# Sequence changes at the binding face of a 93-residue minibinder against a VapC family toxin

## The target and its site

The target was a type II toxin-antitoxin system VapC family toxin from Opitutae; the sequence used may represent one domain of it. VapC toxins are typically ribonucleases that are held in check by a partner antitoxin.

Target sequence: MIAFDTNHLLRHVLDDDTKQCAHVHSLIESAESADEQIHLLDLVLMETCWVLQSGMDFDREGWCHVLDNLLQDPVFSFDDSGRLWKALDRYRKGKADFDDYLILGHSESIGAKLETFDKKLKKEL

Starting binder sequence: MPPPPTYGLYIYRLRDGTYGIMVKAVQGKKLYLLSLHGLARSRREARELVRRLAEMSEEELEEFVAEAERRGYDAYISKKGLEYIREALRRHA

Backbone model:
Amino acid sequence: MIAFDTNHLLRHVLDDDTKQCAHVHSLIESAESADEQIHLLDLVLMETCWVLQSGMDFDREGWCHVLDNLLQDPVFSFDDSGRLWKALDRYRKGKADFDDYLILGHSESIGAKLETFDKKLKKEL
Amino acid sequence: MPPPPTYGLYIYRLRDGTYGIMVKAVQGKKLYLLSLHGLARSRREARELVRRLAEMSEEELEEFVAEAERRGYDAYISKKGLEYIREALRRHA
Repeated sequence: MIAFDTNHLLRHVLDDDTKQCAHVHSLIESAESADEQIHLLDLVLMETCWVLQSGMDFDREGWCHVLDNLLQDPVFSFDDSGRLWKALDRYRKGKADFDDYLILGHSESIGAKLETFDKKLKKEL
Repeated sequence: MPPPPTYGLYIYRLRDGTYGIMVKAVQGKKLYLLSLHGLARSRREARELVRRLAEMSEEELEEFVAEAERRGYDAYISKKGLEYIREALRRHA
């Protein structure tokens, strides 16, 4: 099992016709052929979202579709796919930033009550 | 000087044994997507679907995706940049 860093995941998502994209594609093909997975850490997903939204003007709907596609692709493994699906559903329905829903889900997973100053997120607690 | 557009295609097997297609185009700072899940039952059928989509006009693509979505498939097409999505399809058809 290998893990992608943020730049490897961005090459896959953007597919922007560089040498690095060819390498990333070969890693994915090799993993699929070997019936192995490539791990996407929560930190990498958060950073990828930030880059797409802040650096490339990506909207909420766009991130929802990118993450949805990643979660459905069996070549990828995740820290907790159930937590990610729930965060995605909350993000679609709510108004807070995606990282807030990851933080909320992680807090719930350890039995902690999340304290927040974000009015948008408070309405969903 | 803006960089030239890039065009990509990703075909992958879903957990239910059907196939997903993700067509990607990047122009400047914008990412344009066409995503279709579940319509193909093999990699060969997915490639045939790409070839069929590559022959469609922008209006036909939008209607195809809207109809797939109405039938319950997970389907999406960007509302802008359809010319780049069409070029990505043609290059990979």

Every structure and every outcome described here was computed, and no binding measurement supports any of them.

The site combined helical residues, among them H12, L14, E61, H65, D68, N69 and Q72, with loop residues such as D15, D57, F58, D73 and P74. It therefore offered acidic groups, polar side chains and a few nonpolar surfaces. The binder met it mainly with four strands and their connecting loops. Each variant below was built on the template, meaning the best design at that point.

## Strand 1 and the Q72 contact

The first variant was R13E/H37T. In the template, R13 on strand 1 lay only at the margin of the target's P74, while H37 on strand 3 hydrogen-bonded to and packed against the target's Q72. The R13E/H37T variant was predicted to bind the target much less tightly than the template, which was kept. Neither new side chain could be placed reliably. Threonine is smaller than histidine and probably covered less of Q72, but the two effects cannot be separated.

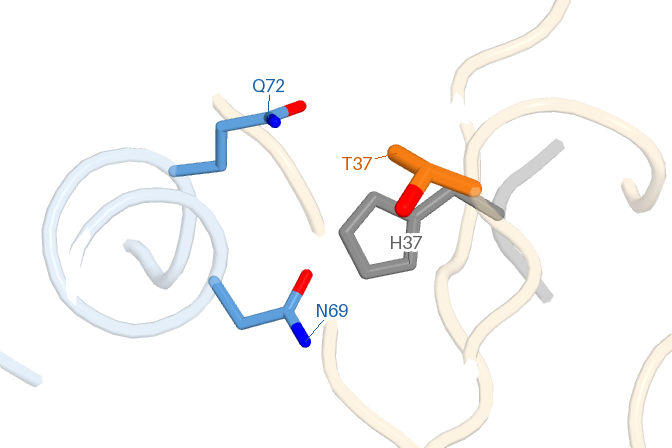
H37T, with the old side chain in gray, the new one in orange and the target's N69 and Q72 in blue. The close-ups each come from a single predicted structure, whose polar contacts are dashed; the discussion ignores those that don't recur across predictions.

The next variant was G8L/R43Q. G8, on strand 1, sat at the edge of the target's D15, and R43, on helix 1, lay near the target's E32 with little contact. Predicted affinity for this variant went down sharply, and the template was unchanged. No dependable placement emerged for either residue. One possible reason is that leucine added bulk where glycine had none.

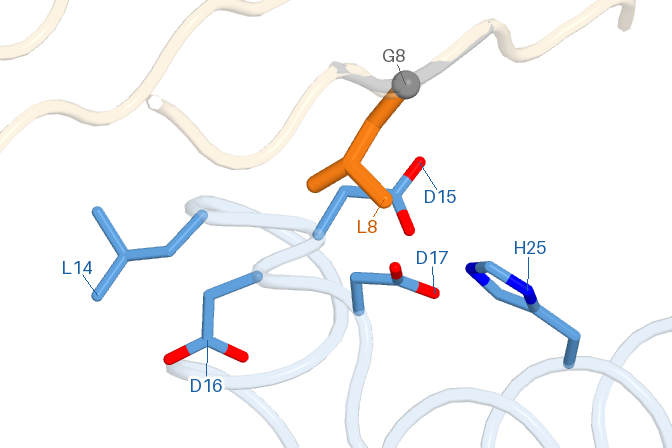
G8L, laid onto the earlier design's pose, near the target's L14, D15, D16, D17 and H25.

## The patch around D68, N69 and Q72

H37L/D74T returned to the Q72 contact. H37 still bonded to and packed on Q72; D74, in a loop, also hydrogen-bonded to Q72 but held its negative charge close to that of the target's D68. For H37L/D74T the computed binding verdict was strongly favorable, and the variant became the template. L37 now packed on the target's N69 and Q72, and T74 lay lightly against D68 and Q72. Elsewhere, Y12 gained a hydrogen bond to N69 and L33 packed on F58, while Y10 lost its contact with I28 and K29 its contact with M56. Removing a like charge beside D68 probably helped, although the share owed to L37 is unknown.

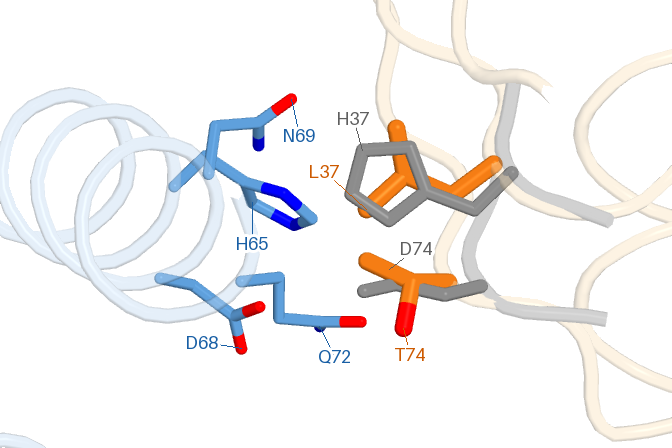
H37L and D74T beside the target's H65, D68, N69 and Q72.

K29N/T74F changed two loop positions. K29 skirted the target's G55, M56 and D57, and T74 made its slight contact with D68 and Q72. As a result of K29N/T74F, predicted affinity decreased by a large margin, so the template stayed. The model settled on no trustworthy position for N29 or F74. Phenylalanine is far bulkier than threonine and may not have fitted, though K29N could equally have been at fault.

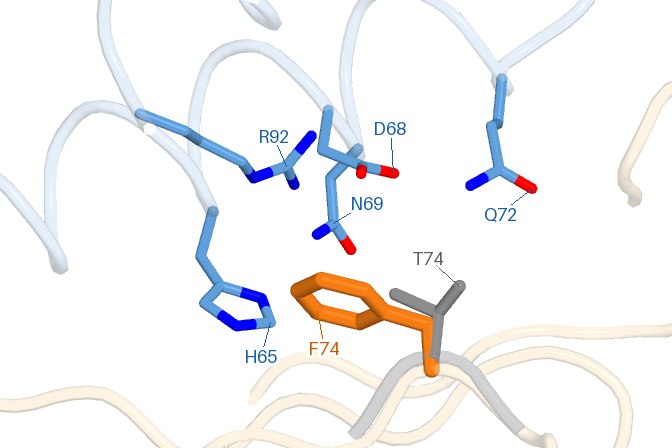
T74F, laid onto the earlier design's pose, near the target's H65, D68, N69, Q72 and R92.

L14N/K24M affected strands 1 and 2. L14 packed on the target's Q72; K24 hydrogen-bonded to the backbone of the target's H12 and packed on V13. The predicted outcome of L14N/K24M for engagement of the target was a heavy loss, and the template was retained. Neither replacement had a well-defined pose. Methionine carries no charge and could not replace lysine's hydrogen bond, a likely but unisolated cause.

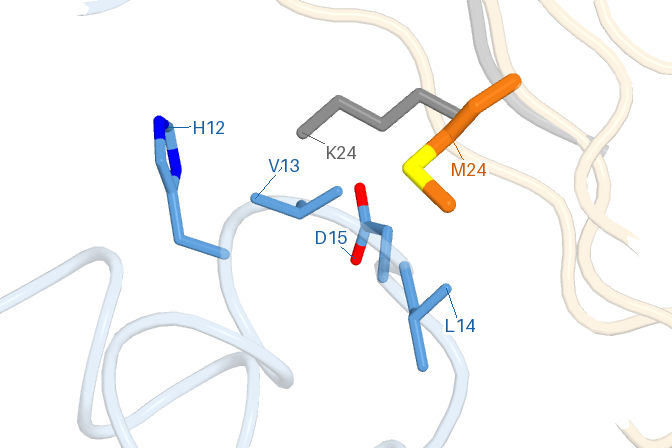
K24M, laid onto the earlier design's pose, near the target's H12, V13, L14 and D15.

L37R/T74D revisited the pair facing Q72. L37 packed on N69 and Q72, and T74 touched D68 and Q72 only lightly. Taken alone, this variant was predicted to bind the target far less tightly than the template, which was carried forward. Here the new contacts were visible: R37 formed a salt bridge with D68, hydrogen-bonded to N69 and packed on Q72, and K24 gained a salt bridge with D15. D74, however, again put a negative charge near D68. That repulsion may have outweighed the added polar contacts.

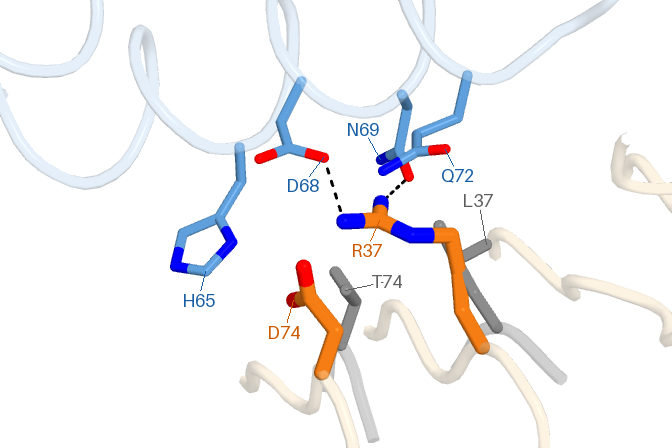
L37R and T74D beside the target's H65, D68, N69 and Q72.

## The strand faces over H65, L14 and D57

In L9I/A75R, L9 on strand 1 grazed the target's D15 and A75 on strand 4 grazed H65. The variant was predicted to bind the target much less tightly than the template, which remained in place. Neither new residue was positioned with confidence. Leucine and isoleucine are similar in size, so the much larger, charged arginine was the more obvious suspect, but this was not tested separately.

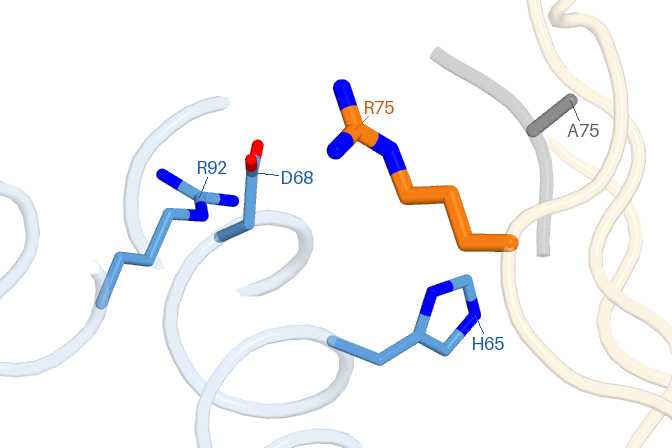
A75R near the target's H65, D68 and R92.

V26I/K30R paired two conservative substitutions. V26 on strand 2 packed on the target's L14, and K30 on strand 3 packed on D57 and formed a salt bridge with it. Predicted affinity for the V26I/K30R variant fell steeply, and the template did not change. The model gave no firm position for either side chain. The contacts did not explain the size of the drop, since I26 remained nonpolar and R30 kept its positive charge.

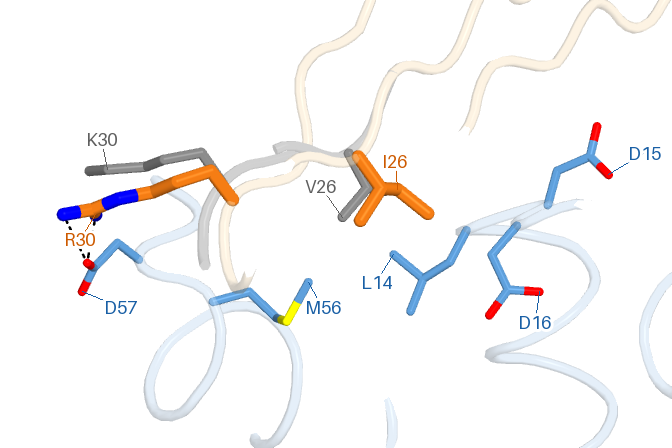
V26I and K30R near the target's L14, D15, D16, M56 and D57.

Y10M/L31I altered strands 1 and 3. Y10 packed on the target's H12 and D73 and hydrogen-bonded to D73, while L31 packed on L14 and F58. The computed binding verdict on Y10M/L31I was strongly unfavorable, leaving the template as it was. Both new side chains lacked a reliable pose. Methionine has no hydroxyl group with which to replace tyrosine's bond to D73, which may have contributed.

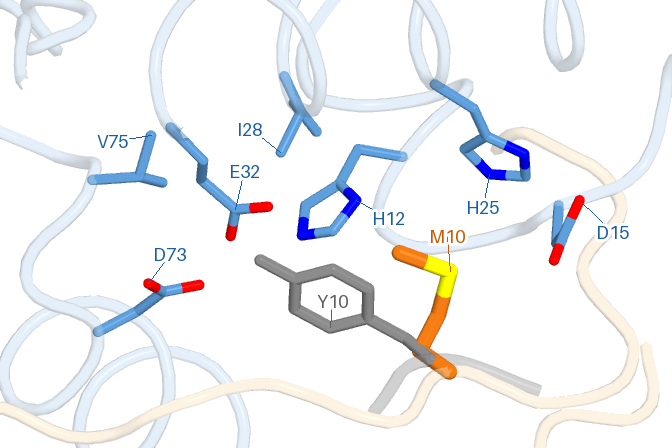
Y10M, laid onto the earlier design's pose, near the target's H12, D15, H25, I28, E32, D73 and V75.

L31K/A75M changed L31, still packed on L14 and F58, and A75, still at the fringe of H65. As a result of L31K/A75M, affinity was expected to drop greatly, and the template was kept. Once more, no clear arrangement was found for the new residues. Lysine's charge was probably a poor match for the nonpolar L14 and F58, though A75M may have shared the blame.

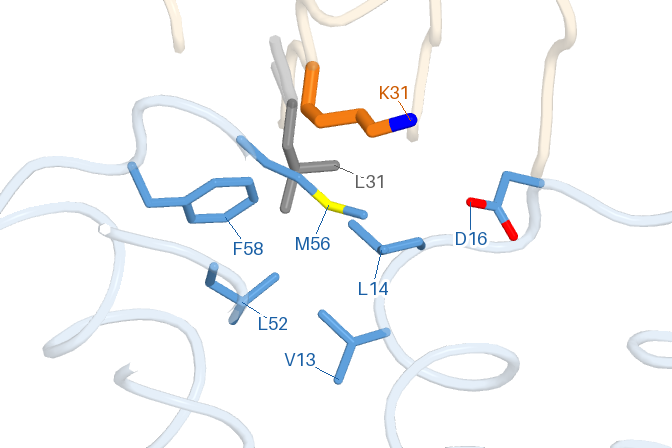
L31K near the target's V13, L14, D16, L52, M56 and F58.

## The polar rim: N69, P74 and E61

In S35L/T74N, S35 on strand 3 hydrogen-bonded to the target's N69, and T74 sat loosely by D68 and Q72. The modelled outcome for engagement of the target was a severe loss, so the template persisted. Neither L35 nor N74 was resolved into a dependable position. Leucine's side chain cannot form the hydrogen bond that serine made, a plausible cause that the pairing left unproven.

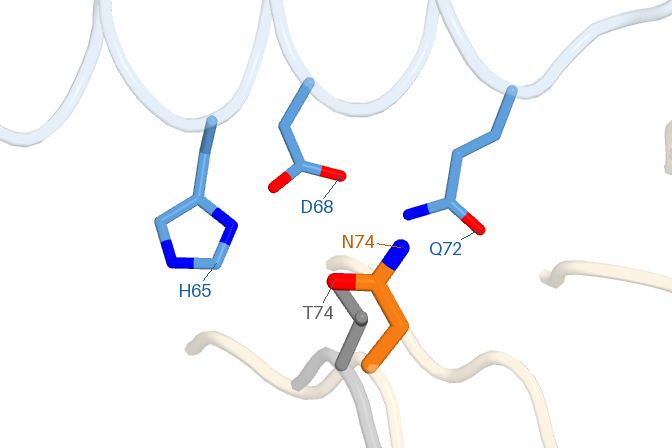
T74N, laid onto the earlier design's pose, near the target's H65, D68 and Q72.

R15Y/K29I replaced two basic loop residues. R15 hydrogen-bonded to the backbone of the target's L71 and packed on P74; K29 ran past G55, M56 and D57 with little contact. Taken alone, the variant was predicted to bind far less tightly than the template, which stood. The new side chains had no convincing placement. Both substitutions gave up positive charge near a site rich in acidic residues, which may have weakened the fit.

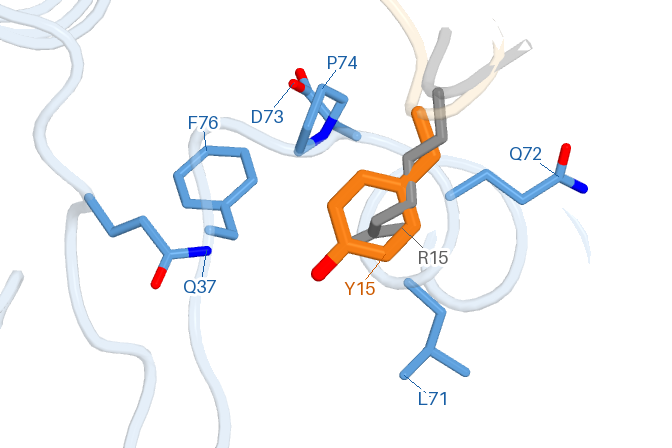
R15Y near the target's Q37, L71, Q72, D73, P74 and F76.

K24E/Y76H affected strands 2 and 4. K24 bonded to the backbone of H12 and packed on V13, and Y76 packed on the target's E61 and H65. The K24E/Y76H variant was predicted to bind the target much less tightly than the template, which was not replaced. Neither residue could be located with assurance. Glutamate would have brought negative charge near the target's D15, a probable penalty, while the effect of Y76H remained unknown.

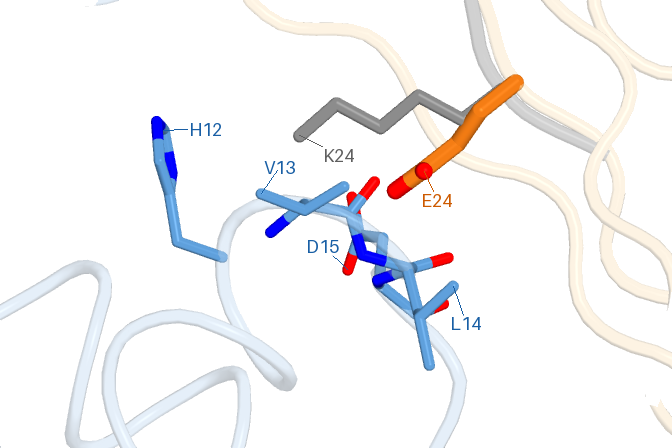
K24E, laid onto the earlier design's pose, near the target's H12, V13, L14 and D15.

## Strand 1 from D16 to Q72

T6I/Y12F changed two strand 1 residues. T6 packed on the target's D16; Y12 packed on D73 and hydrogen-bonded to N69, including its backbone. Predicted affinity for this variant went down by a wide margin, and the template was retained. The pose was not reliable at either position. Nonpolar isoleucine may have suited charged D16 poorly, but the result did not show which substitution mattered.

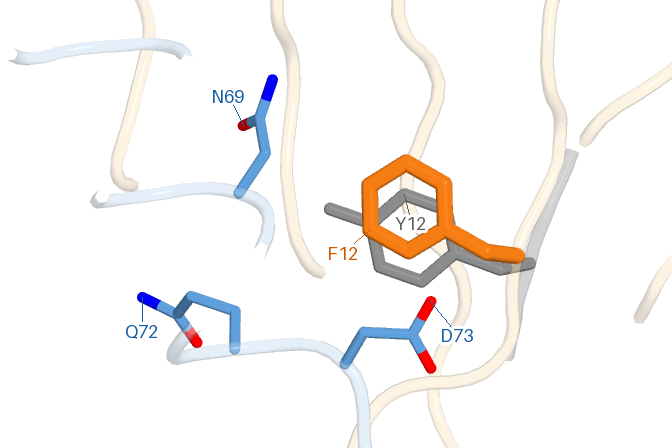
Y12F near the target's N69, Q72 and D73.

In L9F/G28Q, L9 brushed D15, and G28, in a loop, had no lasting contact with the target. The computed verdict was strongly unfavorable, and the template held its place. This time the model did show contacts. The backbone of F9 hydrogen-bonded to D15, R15 reached the backbones of D73 and F76, and K24 that of V13; Q28 still met nothing. Meanwhile V26 lost its packing on L14 and L37 its packing on Q72. Those lost nonpolar contacts may account for the decline.

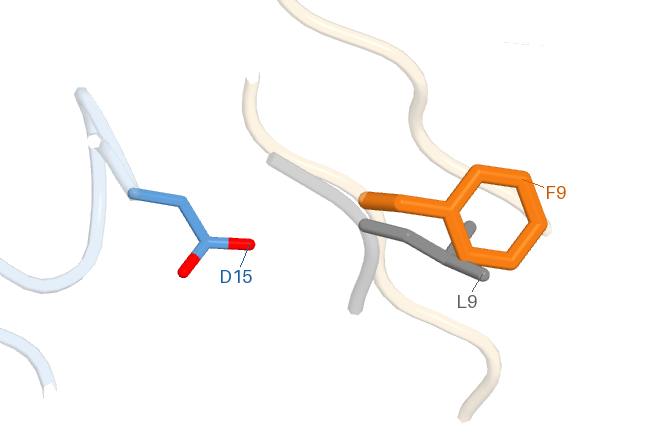
L9F beside the target's D15.

Y12F/K30R brought together two substitutions already seen in other pairs. Y12 still packed on D73 and bonded to N69, and K30 still packed on D57 with a salt bridge. As a result of Y12F/K30R, predicted affinity increased clearly, and this variant became the template. F12 kept its packing on D73 but lost the bonds to N69, while R30 preserved both contacts with D57. The listed contacts did not explain the gain. The result did suggest that T6I and V26I were the more harmful members of the earlier pairs, although neither was tested alone.

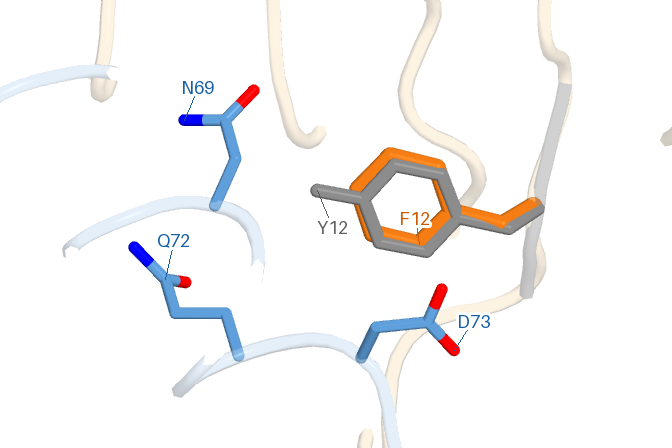
Y12F beside the target's N69, Q72 and D73.

L14Y/R30Y placed tyrosine at two positions. L14 packed on Q72, and R30 packed on and formed a salt bridge with D57. The predicted outcome for engagement of the target was a large loss, and the template was unchanged. Neither tyrosine had a trustworthy pose. Tyrosine lacks the positive charge that R30 offered D57, one likely cause alongside the extra bulk at position 14.

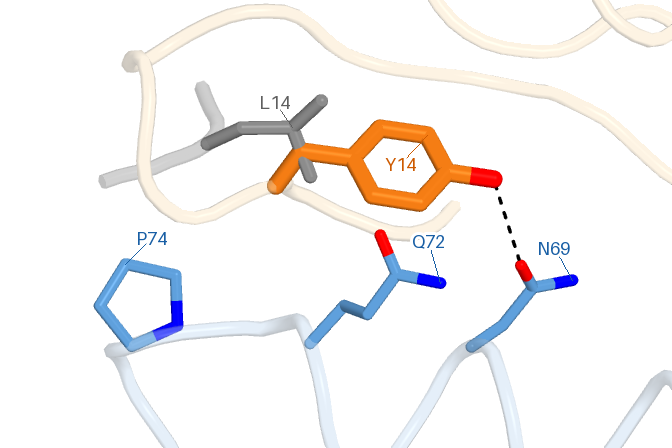
L14Y near the target's N69, Q72 and P74.

## The resulting design

The best design overall was the Y12F/K30R variant, which also carried H37L and D74T. It was predicted to bind far more tightly than the starting design, with a confidently modelled interface.

Best binder sequence: MPPPPTYGLYIFRLRDGTYGIMVKAVQGKRLYLLSLLGLARSRREARELVRRLAEMSEEELEEFVAEAERRGYTAYISKKGLEYIREALRRHA

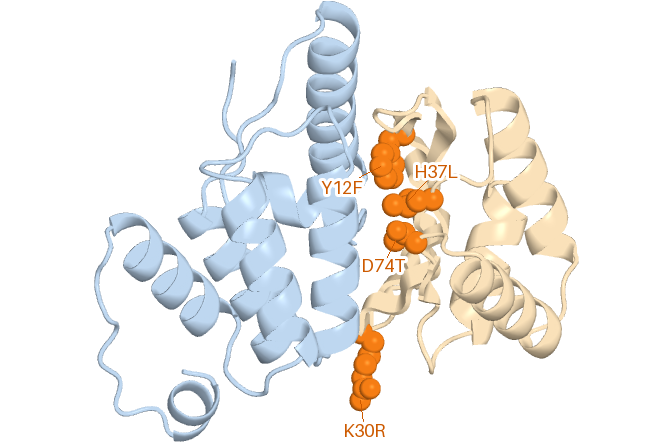
The whole complex, with the target in pale blue, the binder in pale orange and the side chains that differ from the start as orange spheres.

## What this target wants from a binder

The predictions favored a nonpolar center with polar and basic contacts around it. L31 and L33 covered the target's F58, V26 and L31 met L14, and L14 and L37 lay against Q72. Polar or charged replacements at binder positions 14, 31 and 37 all came with large predicted losses, although always alongside a second substitution.

Basic side chains suited the acidic parts of the site. Position 30 faced D57 and tolerated lysine or arginine, K79 paired with E61, and K24 lay near H12 and D15, where both methionine and glutamate appeared in losing pairs. Y10 bonded to D73 and S35 to N69, and the predictions favored keeping both. At position 12, phenylalanine was acceptable, so the tyrosine's bonds to N69 appeared dispensable.

Position 74 favored a small, uncharged residue. Threonine appeared in the improved design, whereas aspartate beside D68, phenylalanine and asparagine all accompanied losses. Large side chains at position 75 and changes at position 9 also looked risky. Because every variant carried two substitutions, these remain preferences suggested by the predictions, and single-substitution tests would be needed to assign each effect.